Substitutions in a Minibinder Against OsmC

The target is the osmotically inducible protein OsmC from Bacillus.

Target sequence: MSNLNVKLNAVWKGGVEGNGTIKSQYIDIPIAIGTEYGGNGEGASPKEILVSSVQACYVATLVSMVESRKLPVVSIEVDSEMVASDSSFDIIHYPRVVLSADATEKEVQSMQRVNEAADRACIVGNMIKKAGVEIEVKGKVSTL

Starting binder: DRGEDERFLRIVRRIAEREAKEEGYSQEWVEAVVEHAREMLKDGKVEAKDEAFAERLVDNLRV

Computed backbone of the complex, before any changes:
């Protein structure tokens, strides 16, 4: 990634049943080993953190596209989940976008397409797709 | 119009290809950038069909 100098610090206390944190200027994430692997389960797993990074990229891309297209967005909410598959796992994004009451049918349709387009333009998501992860978008667009 | 639109899209693609090569982005990203620009043209949201606007358009998708 261009111009990016990401530095993280991780601290861990105890053994498998212990806990840790990952920190940077803007990150403060508790981490733990899952109970299925003998840990206490009281923190984020690597997979959860991975999905969160894809979600952040998707949200940022979505916001940039909405702004560029001057769509009359009132609010954006995105849920994301990881779903097991036969060979790996898949990610699903659930963007829920509310447009202003004045939004035209053309703008509603444009927003529906933007929900899909943001995934295709998501740099982090595209990296994960190369590893065999599939990403789906199940968006909803409504008006006030 | 269509001639100007096609020229603008070629400019966008050239800039996106350059950024992808320099930054290691995928061809999927390049195609998505060009499609974003095409949709903006269809919606009348391209303020100027020139290199400066194309640069900003591509730069806004480097998030």
């Amino acid at each position: 990634m261009s111009n990016l100098n990401v530095k993280l610090n991780a601290v861990w206390k105890g053994g498998v049943e212990g806990n840790g944190t990952i920190k940077s200027q803007y990150i403060d994430i508790p981490i733990a080993i899952g109970t299925e692997y003998g840990g206490n389960g009281e923190g984020a797993s690597p997979k959860e953190i991975l999905v969160s990074s894809v979600q952040a990229c998707y949200v940022a891309t979505l916001v940039s596209m909405v702004e560029s297209r001057k769509l009359p967005v009132v609010s954006i909410e995105v849920d994301s989940e990881m779903v097991a598959s036969d060979s790996s796992f898949d990610i699903i994004h659930y963007p829920r976008v509310v447009l202003s009451a004045d939004a035209t049918e053309k703008e509603v349709q444009s927003m529906q397409r933007v929900n899909e387009a943001a995934d295709r333009a998501c740099i982090v998501g595209n990296m994960i797709k190369k590893a065999g992860v599939e990403i789906e978008v199940k968006g909803k667009v409504s008006t006030l | 119009d269509r001639g100007e639109d096609e020229r603008f899209l070629r400019i966008v693609r050239r800039i996106a290809e350059r950024e992808a090569k320099e930054e290691g982005y995928s061809q999927e990203w390049v195609e998505a950038v060009v499609e974003h620009a095409r949709e903006m043209l269809k919606d009348g949201k391209v303020e100027a069909k020139d290199e400066a606007f194309a640069e900003r358009l591509v730069d806004n998708l480097r998030v």

Every structure and verdict here comes from computation, and no affinity has been measured.

Round 1. Q: Can the V63F variant out-bind the starting design in the prediction? A: Yes, it can, and it becomes the incumbent. Val63, the binder's last residue, rests against the target's Ala60 and Thr61. Phenylalanine keeps both contacts and reaches Ser64, so the gain probably comes from covering more of this helix of small side chains.

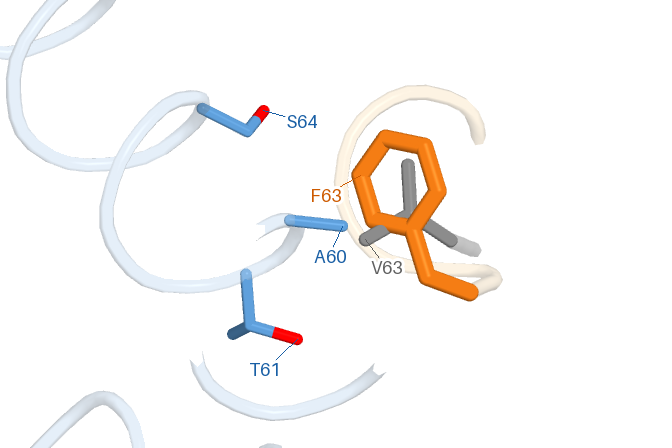
V63F beside the target's Ala60, Thr61 and Ser64, with the old side chain gray, the new one orange and target residues blue. Dashes in these pictures mark polar contacts in a single prediction; a bond that most other predictions lack is treated as absent in the text.

Round 2. Q: How does predicted affinity change with E39D? A: It holds steady, so the incumbent stays. Glu39, in the binder's second helix, leans on the target's Arg69 and forms a salt bridge with its Arg113. The shorter aspartate bridges both arginines, but the extra pairing brings no evident benefit.

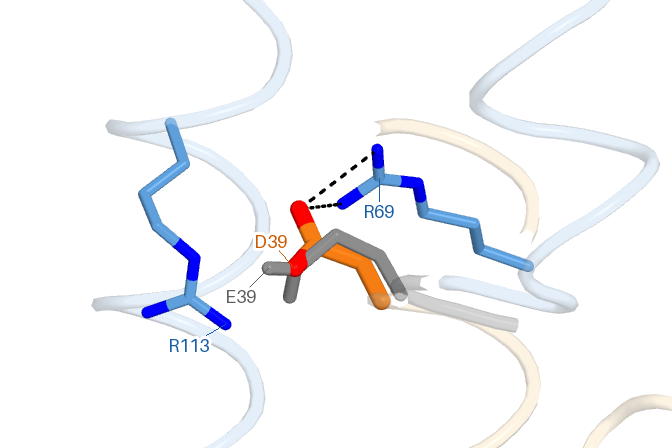
E39D with the target's Arg69 and Arg113.

Round 3. Q: After E22S, Y25H, E35D and E39A, is the binder predicted to attach better than before? A: No, it attaches less well. Binder positions 22 and 35 have no lasting hold on the target, His25 keeps the tyrosine's contact with target Ile123, and binder Trp29 gains a hydrogen bond to the backbone of target Ala121. Ala39, however, gives up the salt bridge to Arg113. That loss is a plausible cause, though it is not tested alone.

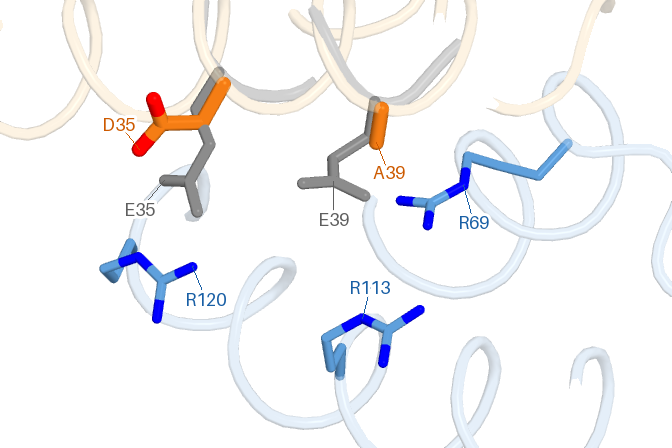
E39A and E35D with the target's Arg69, Arg113 and Arg120.

Round 4. Q: Can the S26T variant beat the incumbent's predicted binding? A: No, it ties and is set aside. Ser26, in the loop after the binder's first helix, only grazes the target's Asn126 and Lys130. Threonine sits against both and hydrogen-bonds to Asn126, perhaps gaining little because water can satisfy these polar groups equally well.

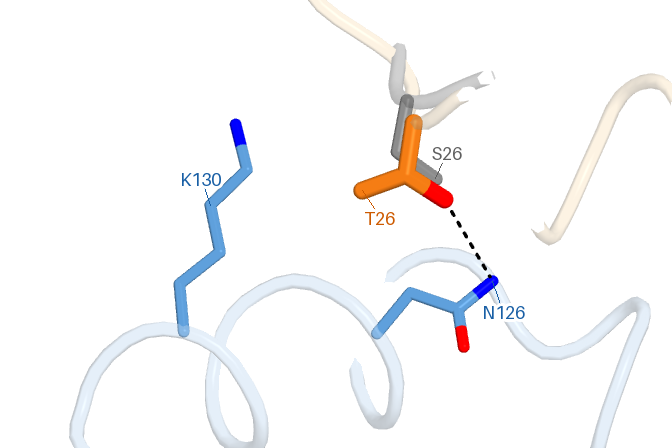
S26T with the target's Asn126 and Lys130.

Round 5. Q: What do A32M and L61I do to predicted affinity? A: It falls sharply, and the binder can no longer be placed reliably. In the incumbent, Ala32 of the second helix nestles against the target's Arg120 and Ala121, while Leu61 of the third meets its Met65. Methionine may be too large for the first spot, or isoleucine's branching may suit the second poorly.

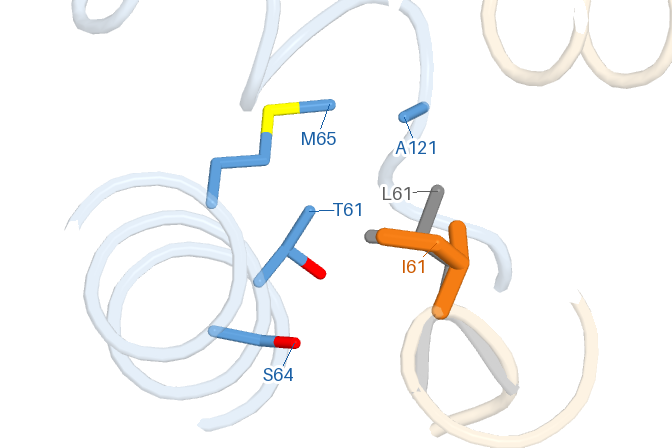
L61I with the target's Thr61, Ser64, Met65 and Ala121.

Round 6. Q: Is attachment expected to improve after E23M, Y25I, E35Q and K45R? A: No, it is far weaker, with no trustworthy model of the complex. The substitutions remove binder Glu23, which hydrogen-bonds to target Ser2, and the Tyr25 ring beside target Ile123. They also neutralize position 35 and enlarge Lys45, a loop residue lying against the target's Arg69 and Lys70. Blame cannot be assigned among them.

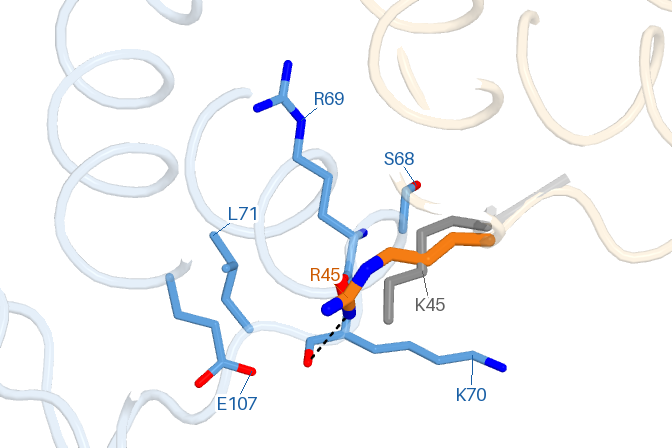
K45R with the target's Ser68, Arg69, Lys70, Leu71 and Glu107.

Round 7. Q: Can the E35K variant out-bind the incumbent in the model? A: No, it falls far short, and its placement becomes uncertain. Glu35, in the binder's second helix, has no persistent partner on the target, so contacts do not explain this. Charge might, since the substitution turns a negative side chain positive near the target's Arg120.

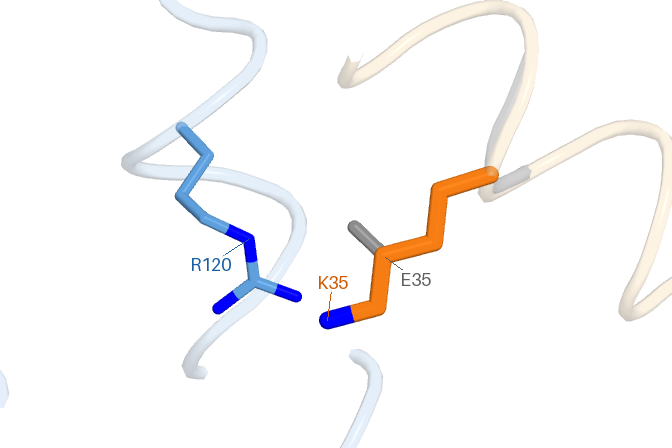
E35K near the target's Arg120, with the variant superimposed on the incumbent's pose.

Round 8. Q: Which way does predicted affinity move with E19R and S26A? A: It rises, and both substitutions enter the incumbent. Position 19, in the binder's first helix, makes no regular target contact as either residue. Ala26 settles against target Asn126, which serine only brushed. This modest change hardly explains the gain, and either substitution could be responsible.

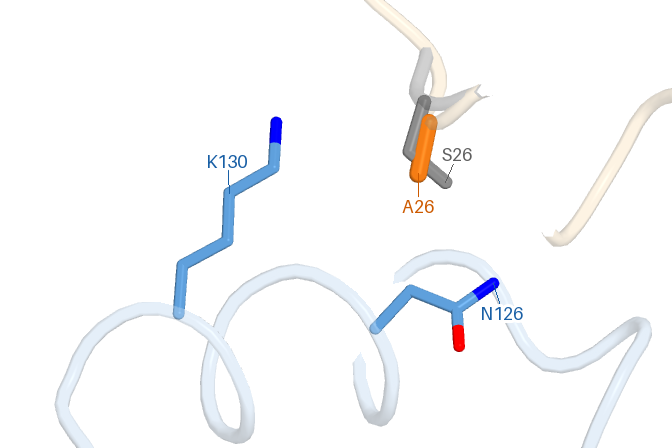
S26A with the target's Asn126 and Lys130.

Round 9. Q: With Y25H, A32L, D43A and L61A, is the binder predicted to hold on better? A: No, it holds far less well, and no dependable pose emerges. The incumbent's Asp43, in the second helix, pairs with target Lys106, which alanine cannot do. Tyr25 and Leu61 both shrink, offering less surface to the target's Ile123 and Met65. As in round 5, position 32 grows while Leu61 is replaced, so crowding at the target's Arg120 and Ala121 remains only a suspicion.

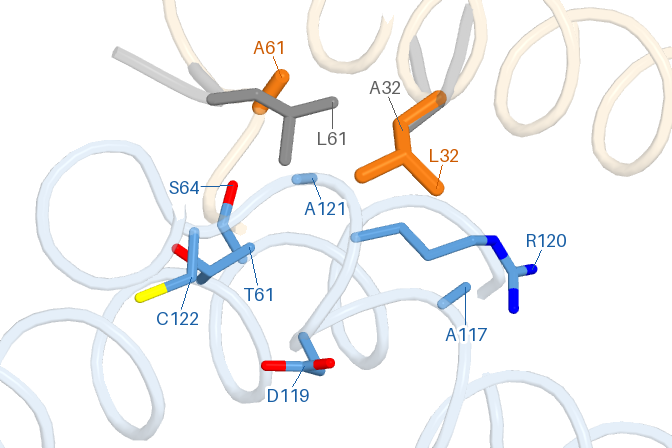
A32L and L61A amid target residues including Thr61, Ser64, Arg120 and Ala121, with the variant superimposed on the incumbent's pose.

Round 10. Q: Can a variant with E22L, E39G, K45R and R62A surpass the incumbent's computed binding? A: No, it falls well short. Gly39 loses the salt bridge to target Arg113 and may loosen its own helix, while binder His36 loses its hydrogen bond to target Arg69. That arginine gains a salt bridge from binder Asp43 and a backbone hydrogen bond from Arg45, apparently without making up the difference. Contacts at binder positions 22 and 62 remain absent or faint.

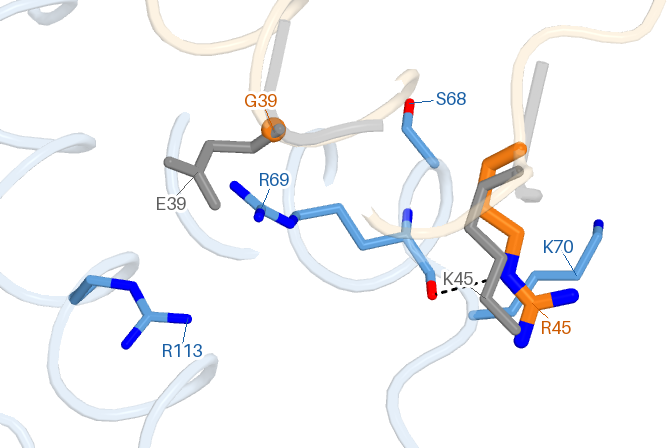
K45R and E39G with the target's Ser68, Arg69, Lys70 and Arg113.

Round 11. Q: What happens to predicted affinity with K21E, Y25L, A26L and K45L? A: It falls. Binder position 21 stays clear of the target. Leu25 still meets target Ile123, Leu26 reaches both Asn126 and Lys130, and Leu45 still lies along Arg69 and Lys70. No lost contact accounts for the result, although leucine may be a poor match for such polar neighbors.

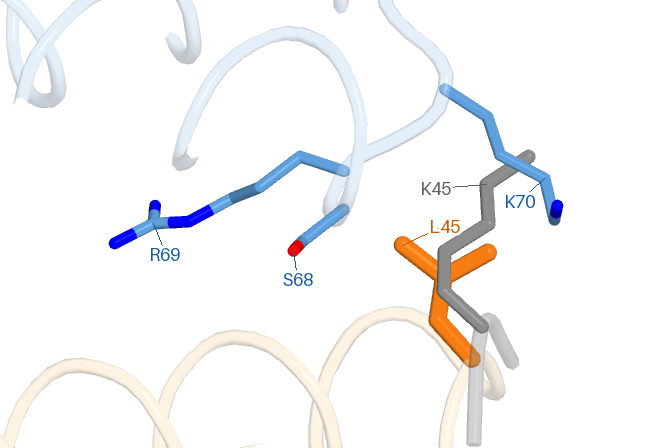
K45L with the target's Ser68, Arg69 and Lys70.

Round 12. Q: Does the modelled binder attach better after H36Q and F63K? A: No, it attaches far less well. Gln36, in the second helix, preserves histidine's contacts with the target's Met65 and Arg69, including the hydrogen bond. Lys63 keeps only target Ala60, letting go of Thr61 and Ser64, and binder Asn60 loses its backbone hydrogen bond to Ser64. Losing the ring looks the likelier cause.

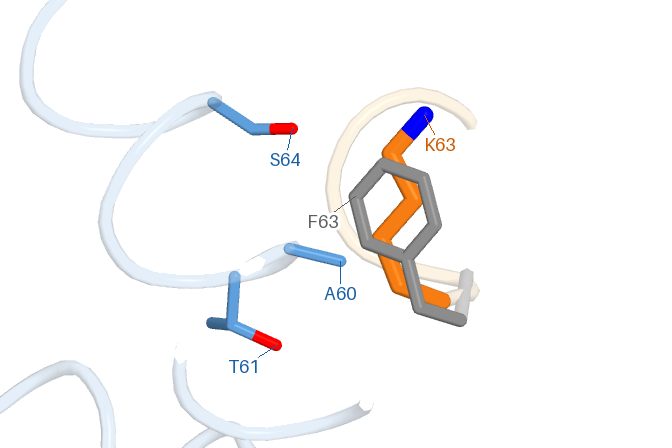
F63K with the target's Ala60, Thr61 and Ser64.

Round 13. Q: Can the variant with K21E, H36D, E39D and R62E out-bind the incumbent in the prediction? A: Yes, it can, and all four are carried forward. Asp36 stays against target Met65 and turns the hydrogen bond with Arg69 into a salt bridge, while Asp39 bridges Arg69 and Arg113. Glu21 makes no lasting contact, and Glu62 only skims the target's Met1 and Ile123. Elsewhere, binder Met40 reaches Arg69 and Asp43 hydrogen-bonds to target Ser110, though binder Lys42 comes close to the like-charged Arg113. Added negative charge plausibly suits this basic surface. E39D alone only tied, so the gain appears to need something from the other substitutions.

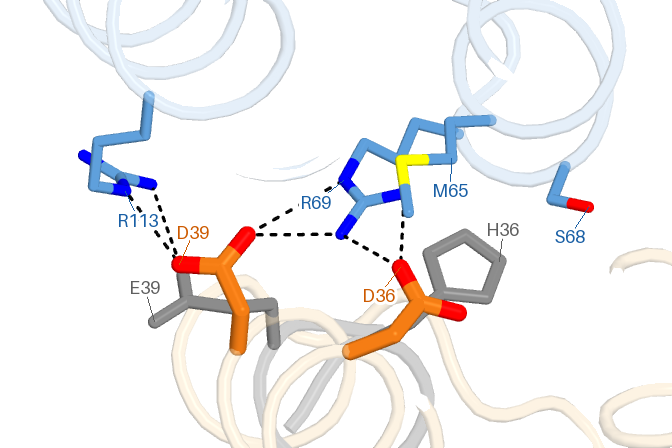
H36D and E39D with the target's Met65, Ser68, Arg69 and Arg113.

Round 14. Q: How does predicted affinity respond to Y25M, A26S, E35D and D39F? A: It falls steeply. Binder positions 25, 26 and 35 keep much the same relation to the target. Phe39 lies against target Arg113 but cannot form aspartate's salt bridges to it and Arg69. Their loss probably outweighs any relief from binder Lys42 moving away from Arg113.

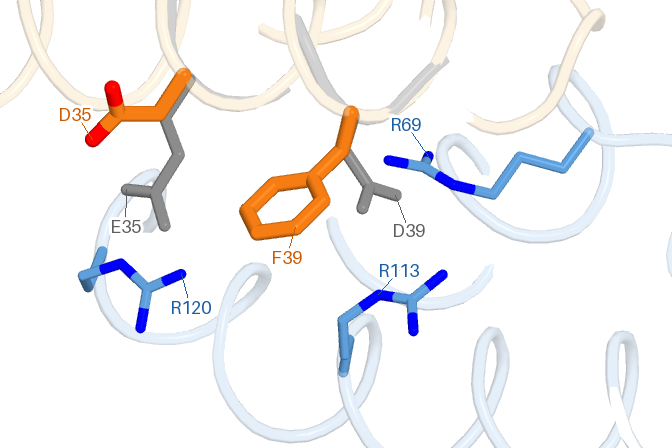
D39F and E35D with the target's Arg69, Arg113 and Arg120.

Round 15. Q: After R2E and F53M, is the binder expected to attach more firmly? A: No, about as before, and neither is kept. These positions, in the binder's first and third helices, lie off the interface. The hydrogen bond from binder Asp43 to target Ser110 disappears at no apparent cost.

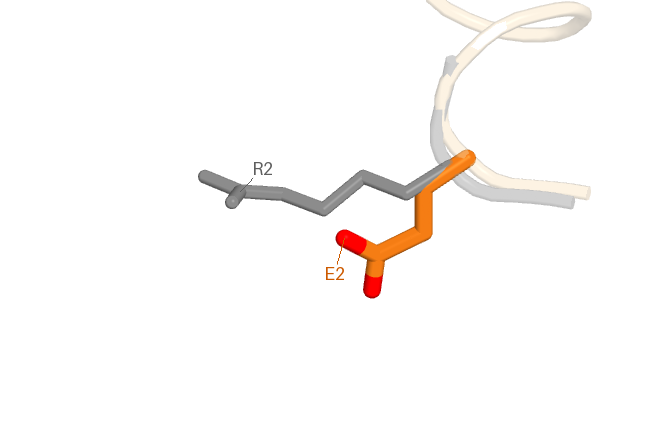
R2E, with no target residue near enough to draw.

Round 16. Q: Can the I11L variant improve on the incumbent's modelled binding? A: No, it ties. This exchanges similar hydrophobic side chains in the binder's first helix, away from the target. Binder Asp43 again lets go of target Ser110, suggesting that this bond is dispensable.

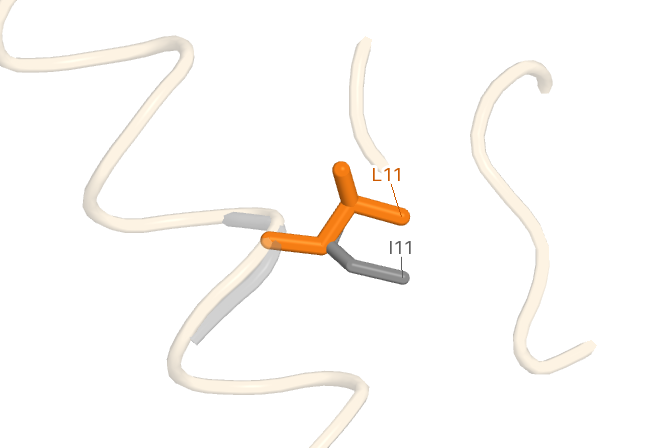
I11L, with no target residue within drawing range.

Round 17. Q: What change in predicted affinity follows D39S and F63V? A: It falls a long way. Ser39 offers target Arg69 a hydrogen bond in place of salt bridges to Arg69 and Arg113, while binder Lys42 moves away from Arg113. Val63 no longer reaches target Ser64, reversing round 1. Both substitutions probably contribute.

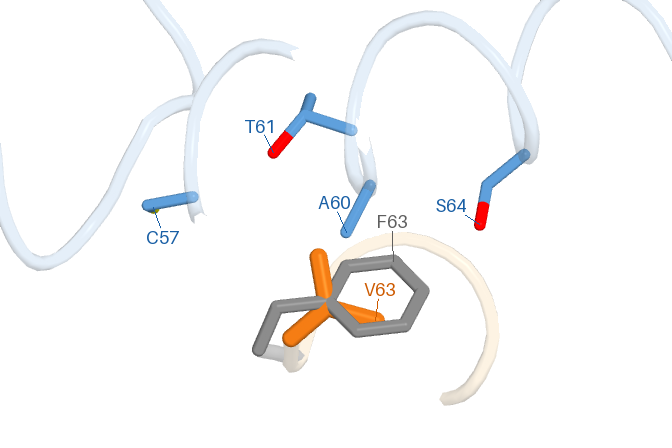
F63V with the target's Cys57, Ala60, Thr61 and Ser64.

Round 18. Q: With R2E alone, is the binder predicted to attach better? A: No, much as before, so the incumbent stands. Neither residue at binder position 2 engages the target, which suggests that extra negative charge does little away from the interface.

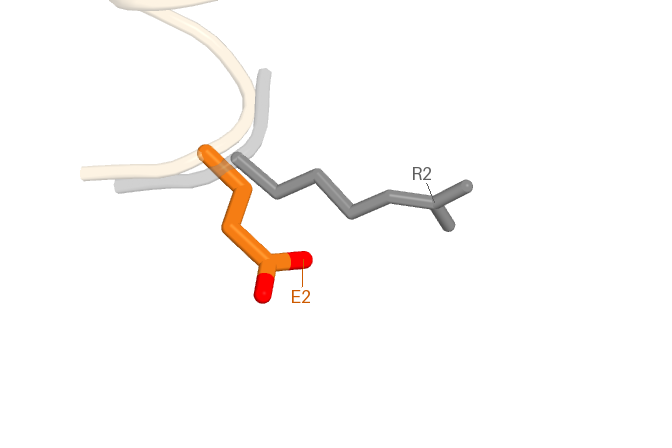
R2E, with no target residue close enough to show.

Round 19. Q: Can the variant with A48G and F53M out-bind the incumbent in the model? A: No, it ties. Neither position 48, in the loop before the binder's third helix, nor position 53 has a lasting target contact. The bond between binder Asp43 and target Ser110 is lost, again without evident penalty.

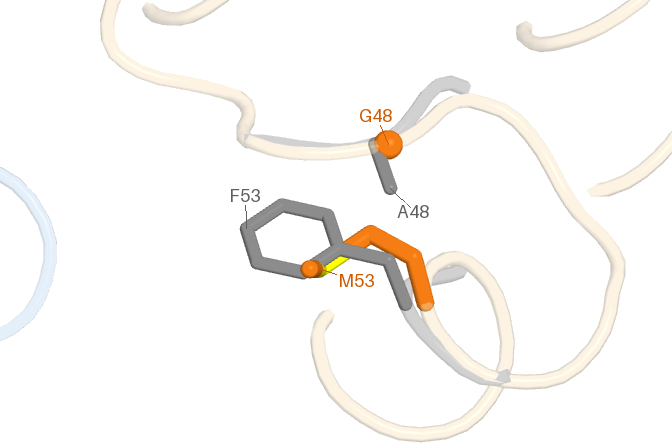
A48G and F53M, with no target residue near enough to draw.

The best design overall comes from round 13 and carries E19R, K21E, S26A, H36D, E39D, R62E and F63 in place of the original valine (V63F). It is predicted to bind far better than the start, with a confidently modelled interface.

Final binder: DRGEDERFLRIVRRIAERRAEEEGYAQEWVEAVVEDARDMLKDGKVEAKDEAFAERLVDNLEF

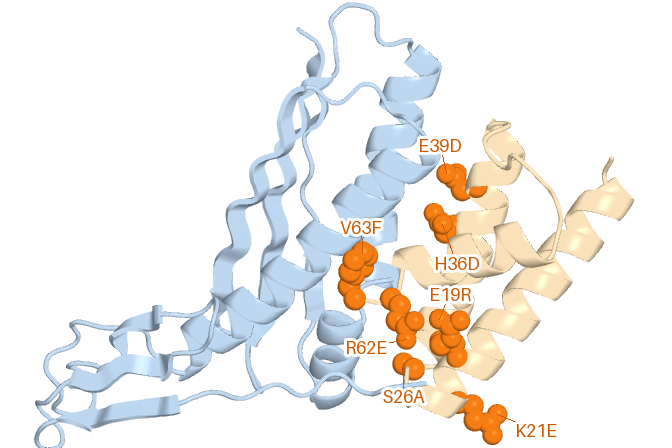
The final complex, with the target pale blue, the binder pale orange and side chains that differ from the start shown as orange spheres.

So what does this target want? The predictions favor an acidic face on the binder's second helix, with Asp36 and Asp39 meeting the target's Arg69, and Asp39 and Asp43 meeting its Arg113. Binder Glu47 adds a salt bridge to target Lys70. Every variant without an acid at position 39 fares worse, though each carries other substitutions.

They also favor phenylalanine at binder position 63, across the target's Ala60, Thr61 and Ser64, with Asn60 bonding to Ser64 through the backbone. The best design retains Tyr25 and Trp29 against target Ile123, a small Ala32 against Arg120 and Ala121, Met40 and Lys45 beside Arg69, and Leu61 against Met65, though none of these is tested alone.

The clearest thing to avoid is lysine at binder position 35. The predictions also argue against valine or lysine at 63 and, less certainly, against enlarging Ala32 or replacing Tyr25 or Leu61.